User: The target is ribonuclease VapC39 from Mycobacterium tuberculosis: MTALLDVNVLIALGWPNHVHHAAAQRWFTQFSSNGWATTPITEAGYVRISSNRSVMQVSTTPAIAIAQLAAMTSLAGHTFWPDDVPLIVGSAGDRDAVSNHRRVTDCHLIALAARYGGRLVTFDAALADSASAGLVEVL

The starting antibody Fv is: VH: QVQLVQSGAEVKKPGASVKVSCKASGYTLTSYYMHWVRQAPGQGLEWMGRIDVSNGNPKYAPRLQDRVTMTRDTSTSTVYMELSSLRSEDTAVYYCARPGEGPIMYWGQGTTVTVSS VL: DVVMTQSPLSLPVTLGQPASISCKSSQSVVSDYGDADLNWFQQRPGQSPRRLIYEGSSRVSGVPDRFSGSGSGTDFTLKISRVEAEDVGVYYCMQVVQNHRTFGQGTRLEIK

Co-folded model of the target and the binder:
């Protein structure tokens, strides 16, 4: 089952000084050959966060972050998923599940993983309290 | 409707093990995480761990990780929590809890485990 | 571990009056993306807990609107605008920013 890597997993994997780097590397070594994915939202998120000197506490630029991402996506098992699941289509129950502006991206990534027969892989521990286990793996 | 029904009360001696079951109905078991929380008499809530029911992968509270095992049996829609090397301070009510879709959370009725010599 | 500290631990309140419960964390419970990973639970006498508030301030469906949550960073508050007899019980905050969830000690709300 192909793993859509959340931005926080991509950051952890790409930056050796990240607190979750070792965990991200272990997951990638064990499971990336089963397939892993990025999508426009996760790629843009990676570049935006990885180019922020205040967040990363090192010298970095968007060009550096893009080069790092390009190197990561050249590794075996990578697939790019287009961002083709609209939020505006759904039932009243689906709209109720997206009840907070802070959860909009998580719900979207989960829906995208469902569309492509995969799952979202994330370090966001809160998703174990509100997300489907069949669609979300919390590291 | 979602229901979580736990096994009955247990009395154990120090050094023994206990295995509490939580049988789920009204939903697809593998679609949700299952958490375990305990409450000693007159005390607050303590999170014990959770299991990703889709793949069986658990996460445990560090204080308990050497003694707790969480498993599932998808054929019977049941999740288990086993605590070994019991001590008197393990006397508590043990709850299973399932996250809801969105903010709703469902709790089992609780299982009283008493550890006494 | 993230230590969650509630105050007060005992809260006697006159019916119809407001109540306020504080929860402070030993480190930020706001995610890298700005989400408050904090829940509030109510446990009525003899019952299992139930979630009242998620994400710091969002009310669970069916929870009366006299309950509200607020705060950010390390400081969070649960408010009841007008206490009713059915509100008697113990209230807990819980952080969900880490896999290892931790609860506050609980605040016992009583009608005086």
């Amino acid at each position: 089952m192909t793993a859509l890597l959340d931005v926080n997993v991509l950051i952890a994997l790409g930056w050796p000084n990240h607190v979750h780097h070792a965990a991200a590397q272990r997951w990638f070594t064990q499971f990336s050959s089963n397939g892993w994915a990025t999508t426009p939202i996760t790629e843009a998120g990676y570049v935006r966060i990885s180019s922020n000197r205040s967040v990363m506490q090192v010298s970095t630029t968007p060009a550096i972050a893009i080069a790092q991402l390009a190197a990561m996506t050249s590794l075996a098992g990578h697939t790019f998923w287009p961002d083709d699941v609209p939020l505006i289509v759904g039932s009243a129950g689906d709209r109720d599940a997206v009840s907070n502006h802070r959860r909009v991206t998580d719900c979207h990534l989960i829906a995208l993983a469902a569309r492509y027969g995969g799952r979202l892989v994330t370090f966001d521990a809160a998703l174990a309290d509100s997300a489907s286990a069949g669609l979300v793996e919390v590291l | 409707q979602v229901q979580l029904v736990q096994s009955g009360a247990e009395v154990k001696k120090p050094g023994a093990s206990v295995k509490v079951s939580c049988k789920a109905s009204g939903y697809t078991l593998t679609s949700y995480y299952m958490h375990w929380v305990r409450q000693a008499p007159g005390q607050g809530l303590e999170w014990m761990g959770r299991i990703d029911v889709s793949n069986g992968n658990p996460k445990y509270a560090p204080r308990l990780q050497d003694r707790v095992t969480m498993t599932r049996d998808t054929s019977t829609s049941t999740v288990y929590m086993e605590l070994s090397s019991l001590r008197s301070e393990d006397t508590a009510v043990y709850y299973c809890a399932r996250p809801g879709e969105g903010p709703i959370m469902y709790w089992g009725q609780g299982t009283t485990v008493t550890v006494s010599s | 571990d993230v230590v969650m500290t509630q105050s007060p631990l005992s809260l006697p309140v006159t019916l119809g009056q407001p109540a306020s419960i504080s929860c402070k964390s030993s480190q930020s419970v706001v995610s890298d993306y700005g989400d408050a990973d904090l829940n509030w639970f109510q446990q009525r006498p003899g019952q299992s807990p139930r979630r009242l508030i998620y994400e710091g301030s969002s009310r669970v469906s069916g929870v009366p609107d006299r309950f509200s949550g607020s705060g950010s960073g390390t400081d969070f508050t649960l408010k009841i605008s007008r206490v009713e007899a059915e509100d008697v019980g113990v209230y807990y905050c819980m952080q969900v920013v880490q896999n290892h969830r931790t609860f506050g000690q609980g605040t016992r709300l009583e009608i005086k």

Where do they meet?

Reply: The heavy chain and light CDR-L3 engage the target's C-terminal stretch, from Ala125 to Leu139, largely through hydrogen bonds to its backbone. Light CDR-L1 and CDR-L2 face target Asn100, Arg102 and Arg103. Numbering is sequential along each chain. All structures and changes in binding here are predictions, not measurements.

User: What does heavy Ser54Phe do in CDR-H2?

Reply: Computed binding goes up. Serine hydrogen-bonds to target Arg119 and the Ala133 backbone, whereas phenylalanine lies against target Met1 and Arg119. Covering their long side chains with a ring probably outweighs the lost bonds. This mutant becomes the best design so far, the base and benchmark for what follows.

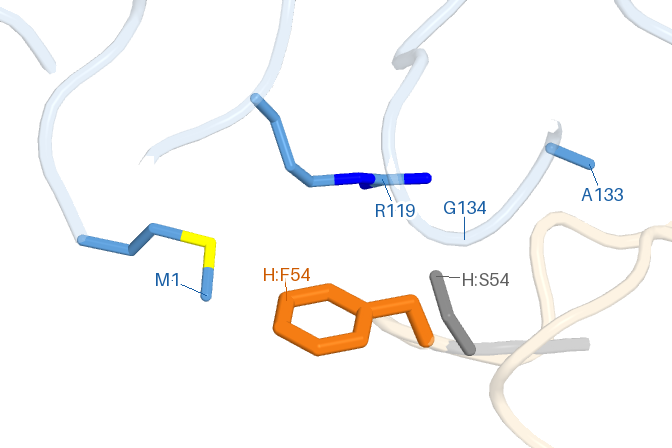
Heavy Ser54Phe, with the old side chain gray, the new one orange, and target Met1, Arg119, Ala133 and Gly134 blue. Each close-up shows one of several predicted models, with close polar atoms joined by dashes; only those that persist from model to model count as bonds in the text.

User: And light Asn39Leu in CDR-L1?

Reply: Computed binding stays about level. Either side chain only grazes target Asp129, so little seems to be at stake. Asparagine stays.

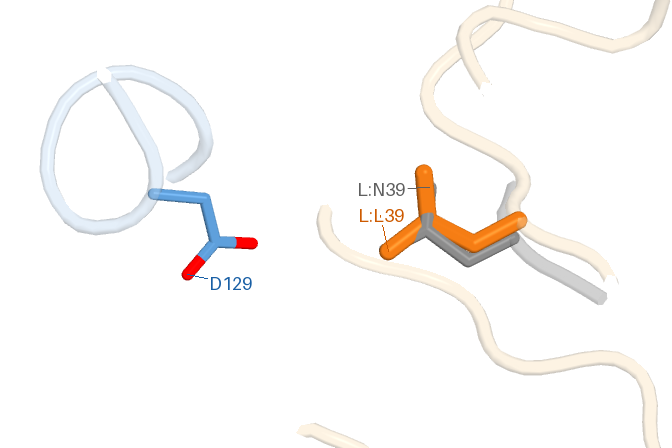
Light Asn39Leu beside target Asp129.

User: What about light Asn99Leu in CDR-L3?

Reply: It sends computed binding sharply down, so asparagine is kept. Its amide hydrogen-bonds to the backbone of target Leu139, which leucine's side chain cannot do, and leucine merely brushes target Ala125. Losing that anchor probably matters, although a hydrogen bond from light Asp35 to target Asn100 also disappears.

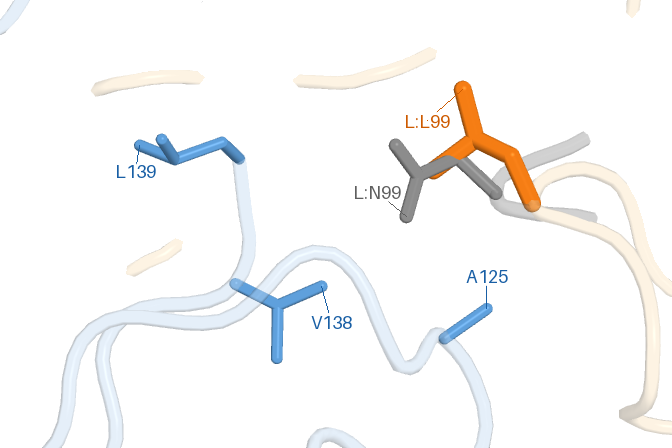
Light Asn99Leu with target Ala125, Val138 and Leu139.

User: How does heavy Phe54Arg fare?

Reply: Computed binding goes down. Arginine still touches target Met1 and adds a hydrogen bond to the Gly134 backbone, but target Arg119 loses both the ring contact and a salt bridge with heavy Asp52. A positive charge may be unwelcome so near another arginine. Phenylalanine remains.

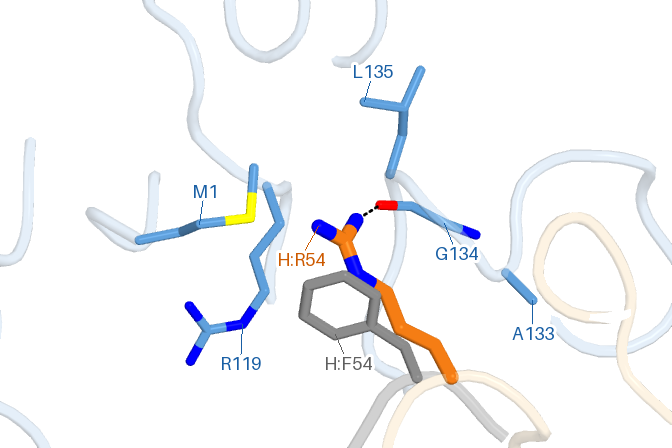
Heavy Phe54Arg with target Met1, Arg119 and Gly134.

User: What happens with heavy Ser31Leu in CDR-H1?

Reply: There is little change in computed binding. Serine skims target Ala131, Ala133 and Gly134, while leucine makes a backbone-to-backbone hydrogen bond with Gly134, which needs no particular side chain. Heavy His35 meanwhile loses its bond to the target Ala128 backbone. The substitution is dropped.

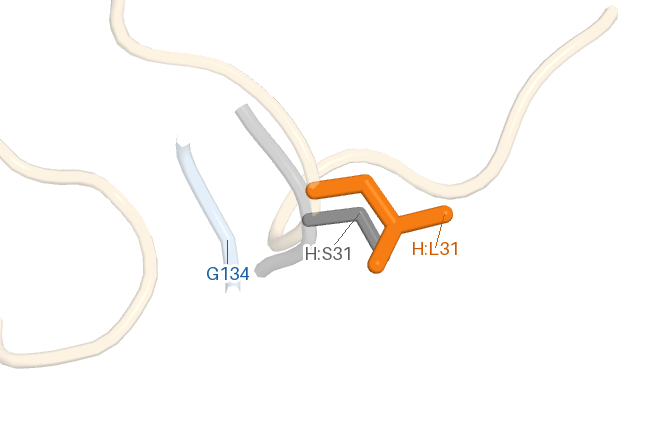
Heavy Ser31Leu beside target Gly134.

User: And heavy Asn57Asp in CDR-H2?

Reply: Computed binding holds about steady. Asparagine scarcely reaches target Glu137 and aspartate has no lasting contact, suggesting a peripheral position. The bond between light Asp35 and target Asn100 vanishes here too, without evident cost. Asparagine is retained.

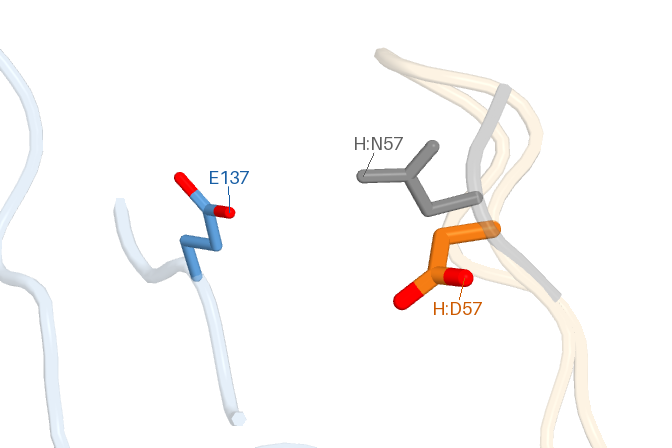
Heavy Asn57Asp near target Glu137.

User: What does light Arg101Asn do in CDR-L3?

Reply: Computed binding goes down steeply. Arginine forms a salt bridge with target Asp129 and a hydrogen bond to the Ala125 backbone; the shorter, neutral asparagine makes neither. Heavy Arg50 also trades its bond to the target Val138 backbone for contact with Ala128, and light Asp35 loses its bond to target Asn100. The damage may therefore extend beyond one position. Arginine stays.

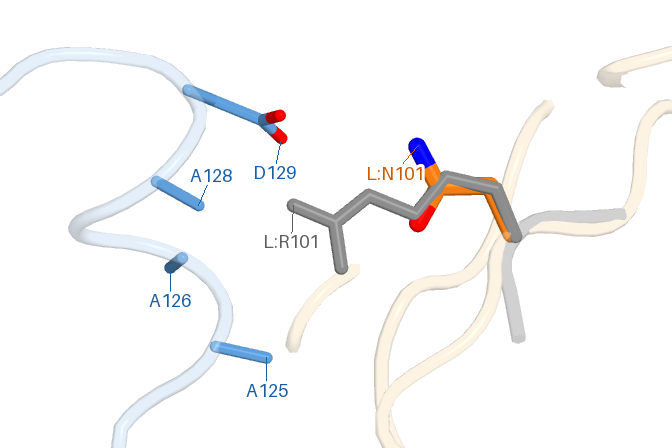
Light Arg101Asn with target Ala125, Ala128 and Asp129.

User: How about light Tyr33Lys in CDR-L1?

Reply: This takes computed binding up. Tyrosine rests against target Arg102 in the best design so far, whereas lysine forms salt bridges with target Asp6, Asp106 and Asp124. A positive charge in this acidic cluster likely explains the gain, even though light Asp35 now sits near the similarly charged target Asp106. Lysine is carried forward.

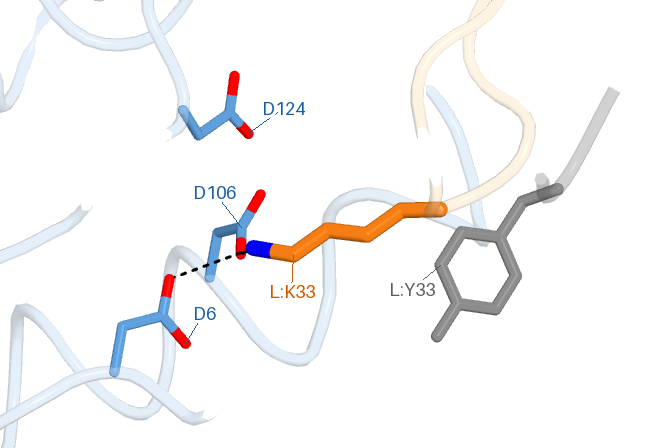
Light Tyr33Lys, with the old binder laid onto the new pose, and target Asp6, Asp106 and Asp124.

User: What about light Arg101His?

Reply: Computed binding is roughly unchanged, and arginine is kept. Histidine gives up the salt bridge and hydrogen bond, only brushing target Ala125 and Asp129, while heavy Thr30 gains a backbone bond with target Gly134. Losing arginine's bonds thus cannot alone explain the asparagine mutant. This design also carries light Lys33, and the contacts do not settle why the outcomes differ.

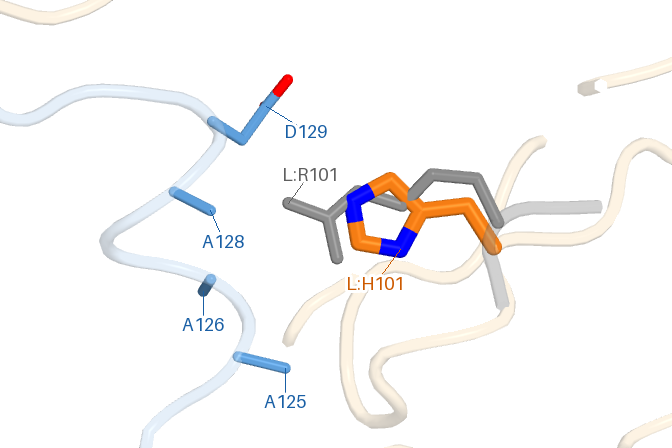
Light Arg101His with target Ala125 and Asp129.

User: And heavy Ser31Asn?

Reply: It leaves computed binding about where it is. A backbone hydrogen bond with target Gly134 gives way to bonds with Ser132 and Ala133. These also use the antibody's main chain, which may explain the position's tolerance. Serine remains.

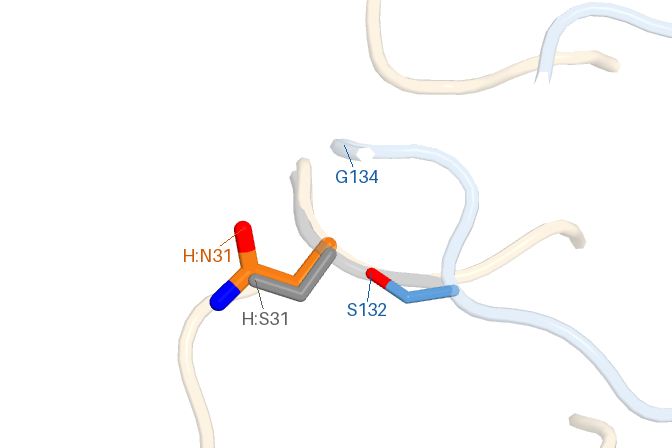
Heavy Ser31Asn with target Ser132 and Gly134.

User: What comes of light Asp35Val in CDR-L1?

Reply: Computed binding moves up. Valine keeps aspartate's contact with target Arg102 and Arg103, loses its salt bridge to Arg103, and removes a negative charge near target Asp106. Relieving that repulsion plausibly outweighs the lost bridge. Light Lys33 also settles against target Asp124, though near the positive Arg103. Valine joins the best design so far.

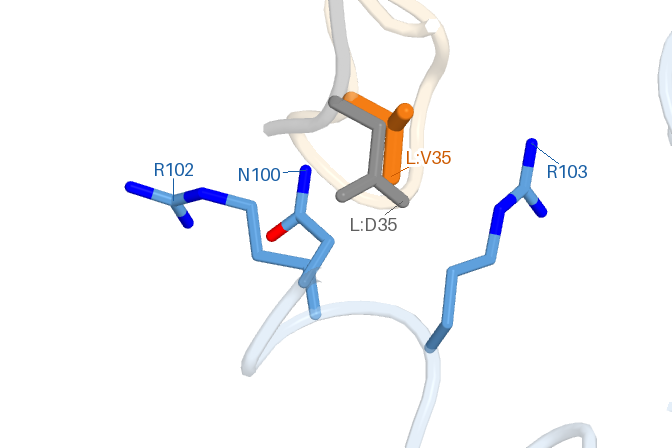
Light Asp35Val with target Asn100, Arg102 and Arg103.

User: And its neighbour, light Ala36Asn?

Reply: Computed binding hardly shifts. Neither residue makes a persistent contact with the target, and alanine stays.

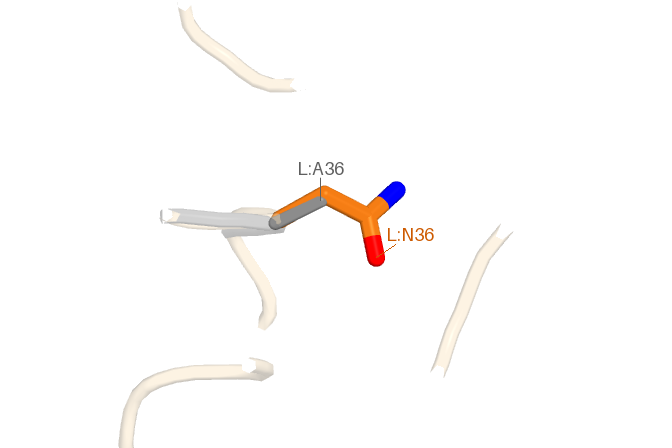
Light Ala36Asn, with no target residue close enough to draw.

User: How does light Ser58His fare in CDR-L2?

Reply: The mutant has much the same computed binding. Serine just reaches target Ser99, while histidine leans on Ser99 and Asn100. Extra contact with this polar loop apparently adds little, so serine is kept.

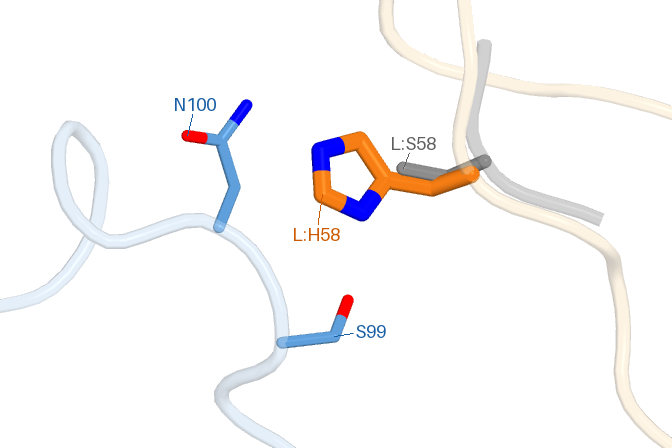
Light Ser58His with target Ser99 and Asn100.

User: What about light Glu55Asp in the same loop?

Reply: Computed binding is essentially flat. The shorter acid preserves the hydrogen bond to target Asn100 and the salt bridge with Arg103, so either length seems to serve. Glutamate remains.

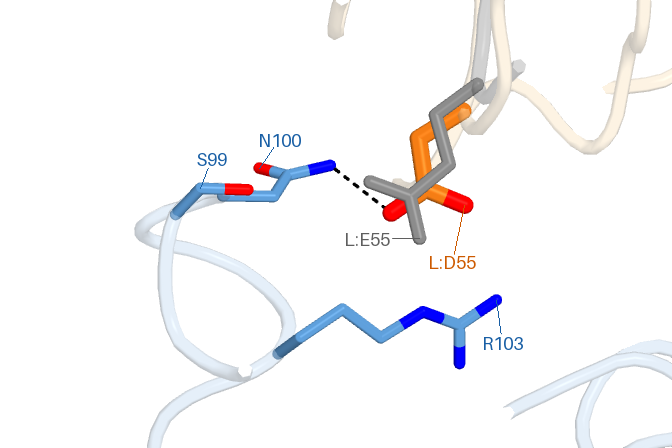
Light Glu55Asp with target Ser99, Asn100 and Arg103.

User: Which design is best overall?

Reply: The one combining heavy Ser54Phe, light Tyr33Lys and light Asp35Val. Its computed binding is far above the start's, and its interface is confidently predicted.

Its sequence is: VH: QVQLVQSGAEVKKPGASVKVSCKASGYTLTSYYMHWVRQAPGQGLEWMGRIDVFNGNPKYAPRLQDRVTMTRDTSTSTVYMELSSLRSEDTAVYYCARPGEGPIMYWGQGTTVTVSS VL: DVVMTQSPLSLPVTLGQPASISCKSSQSVVSDKGVADLNWFQQRPGQSPRRLIYEGSSRVSGVPDRFSGSGSGTDFTLKISRVEAEDVGVYYCMQVVQNHRTFGQGTRLEIK

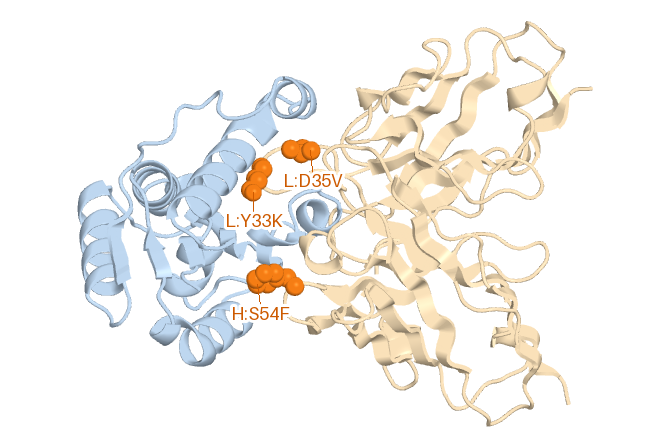
The final complex, with the target pale blue, the binder pale orange and the side chains that differ from the start as orange spheres.

User: What does this target want from a binder?

Reply: The predictions favor an aromatic ring at heavy 54 against target Met1 and Arg119, a lysine at light 33 among target Asp6, Asp106 and Asp124, and a small nonpolar residue at light 35 beside target Arg102 and Arg103. They also favor a hydrogen-bonding amide at light 99 and arginine at light 101, where histidine is tolerated in a design with light Lys33. Either acid suits light 55.

Heavy Tyr33, His35 and Arg50 hydrogen-bond to the target's C-terminal backbone, though no substitution tests them. The changes tried at heavy 31 and 57 and light 36, 39 and 58 matter little.

The predictions disfavor arginine at heavy 54, leucine at light 99 and asparagine at light 101. They also suggest weighing each charge against all its neighbours, since an acid that pairs with target Arg103 can also lie close to target Asp106.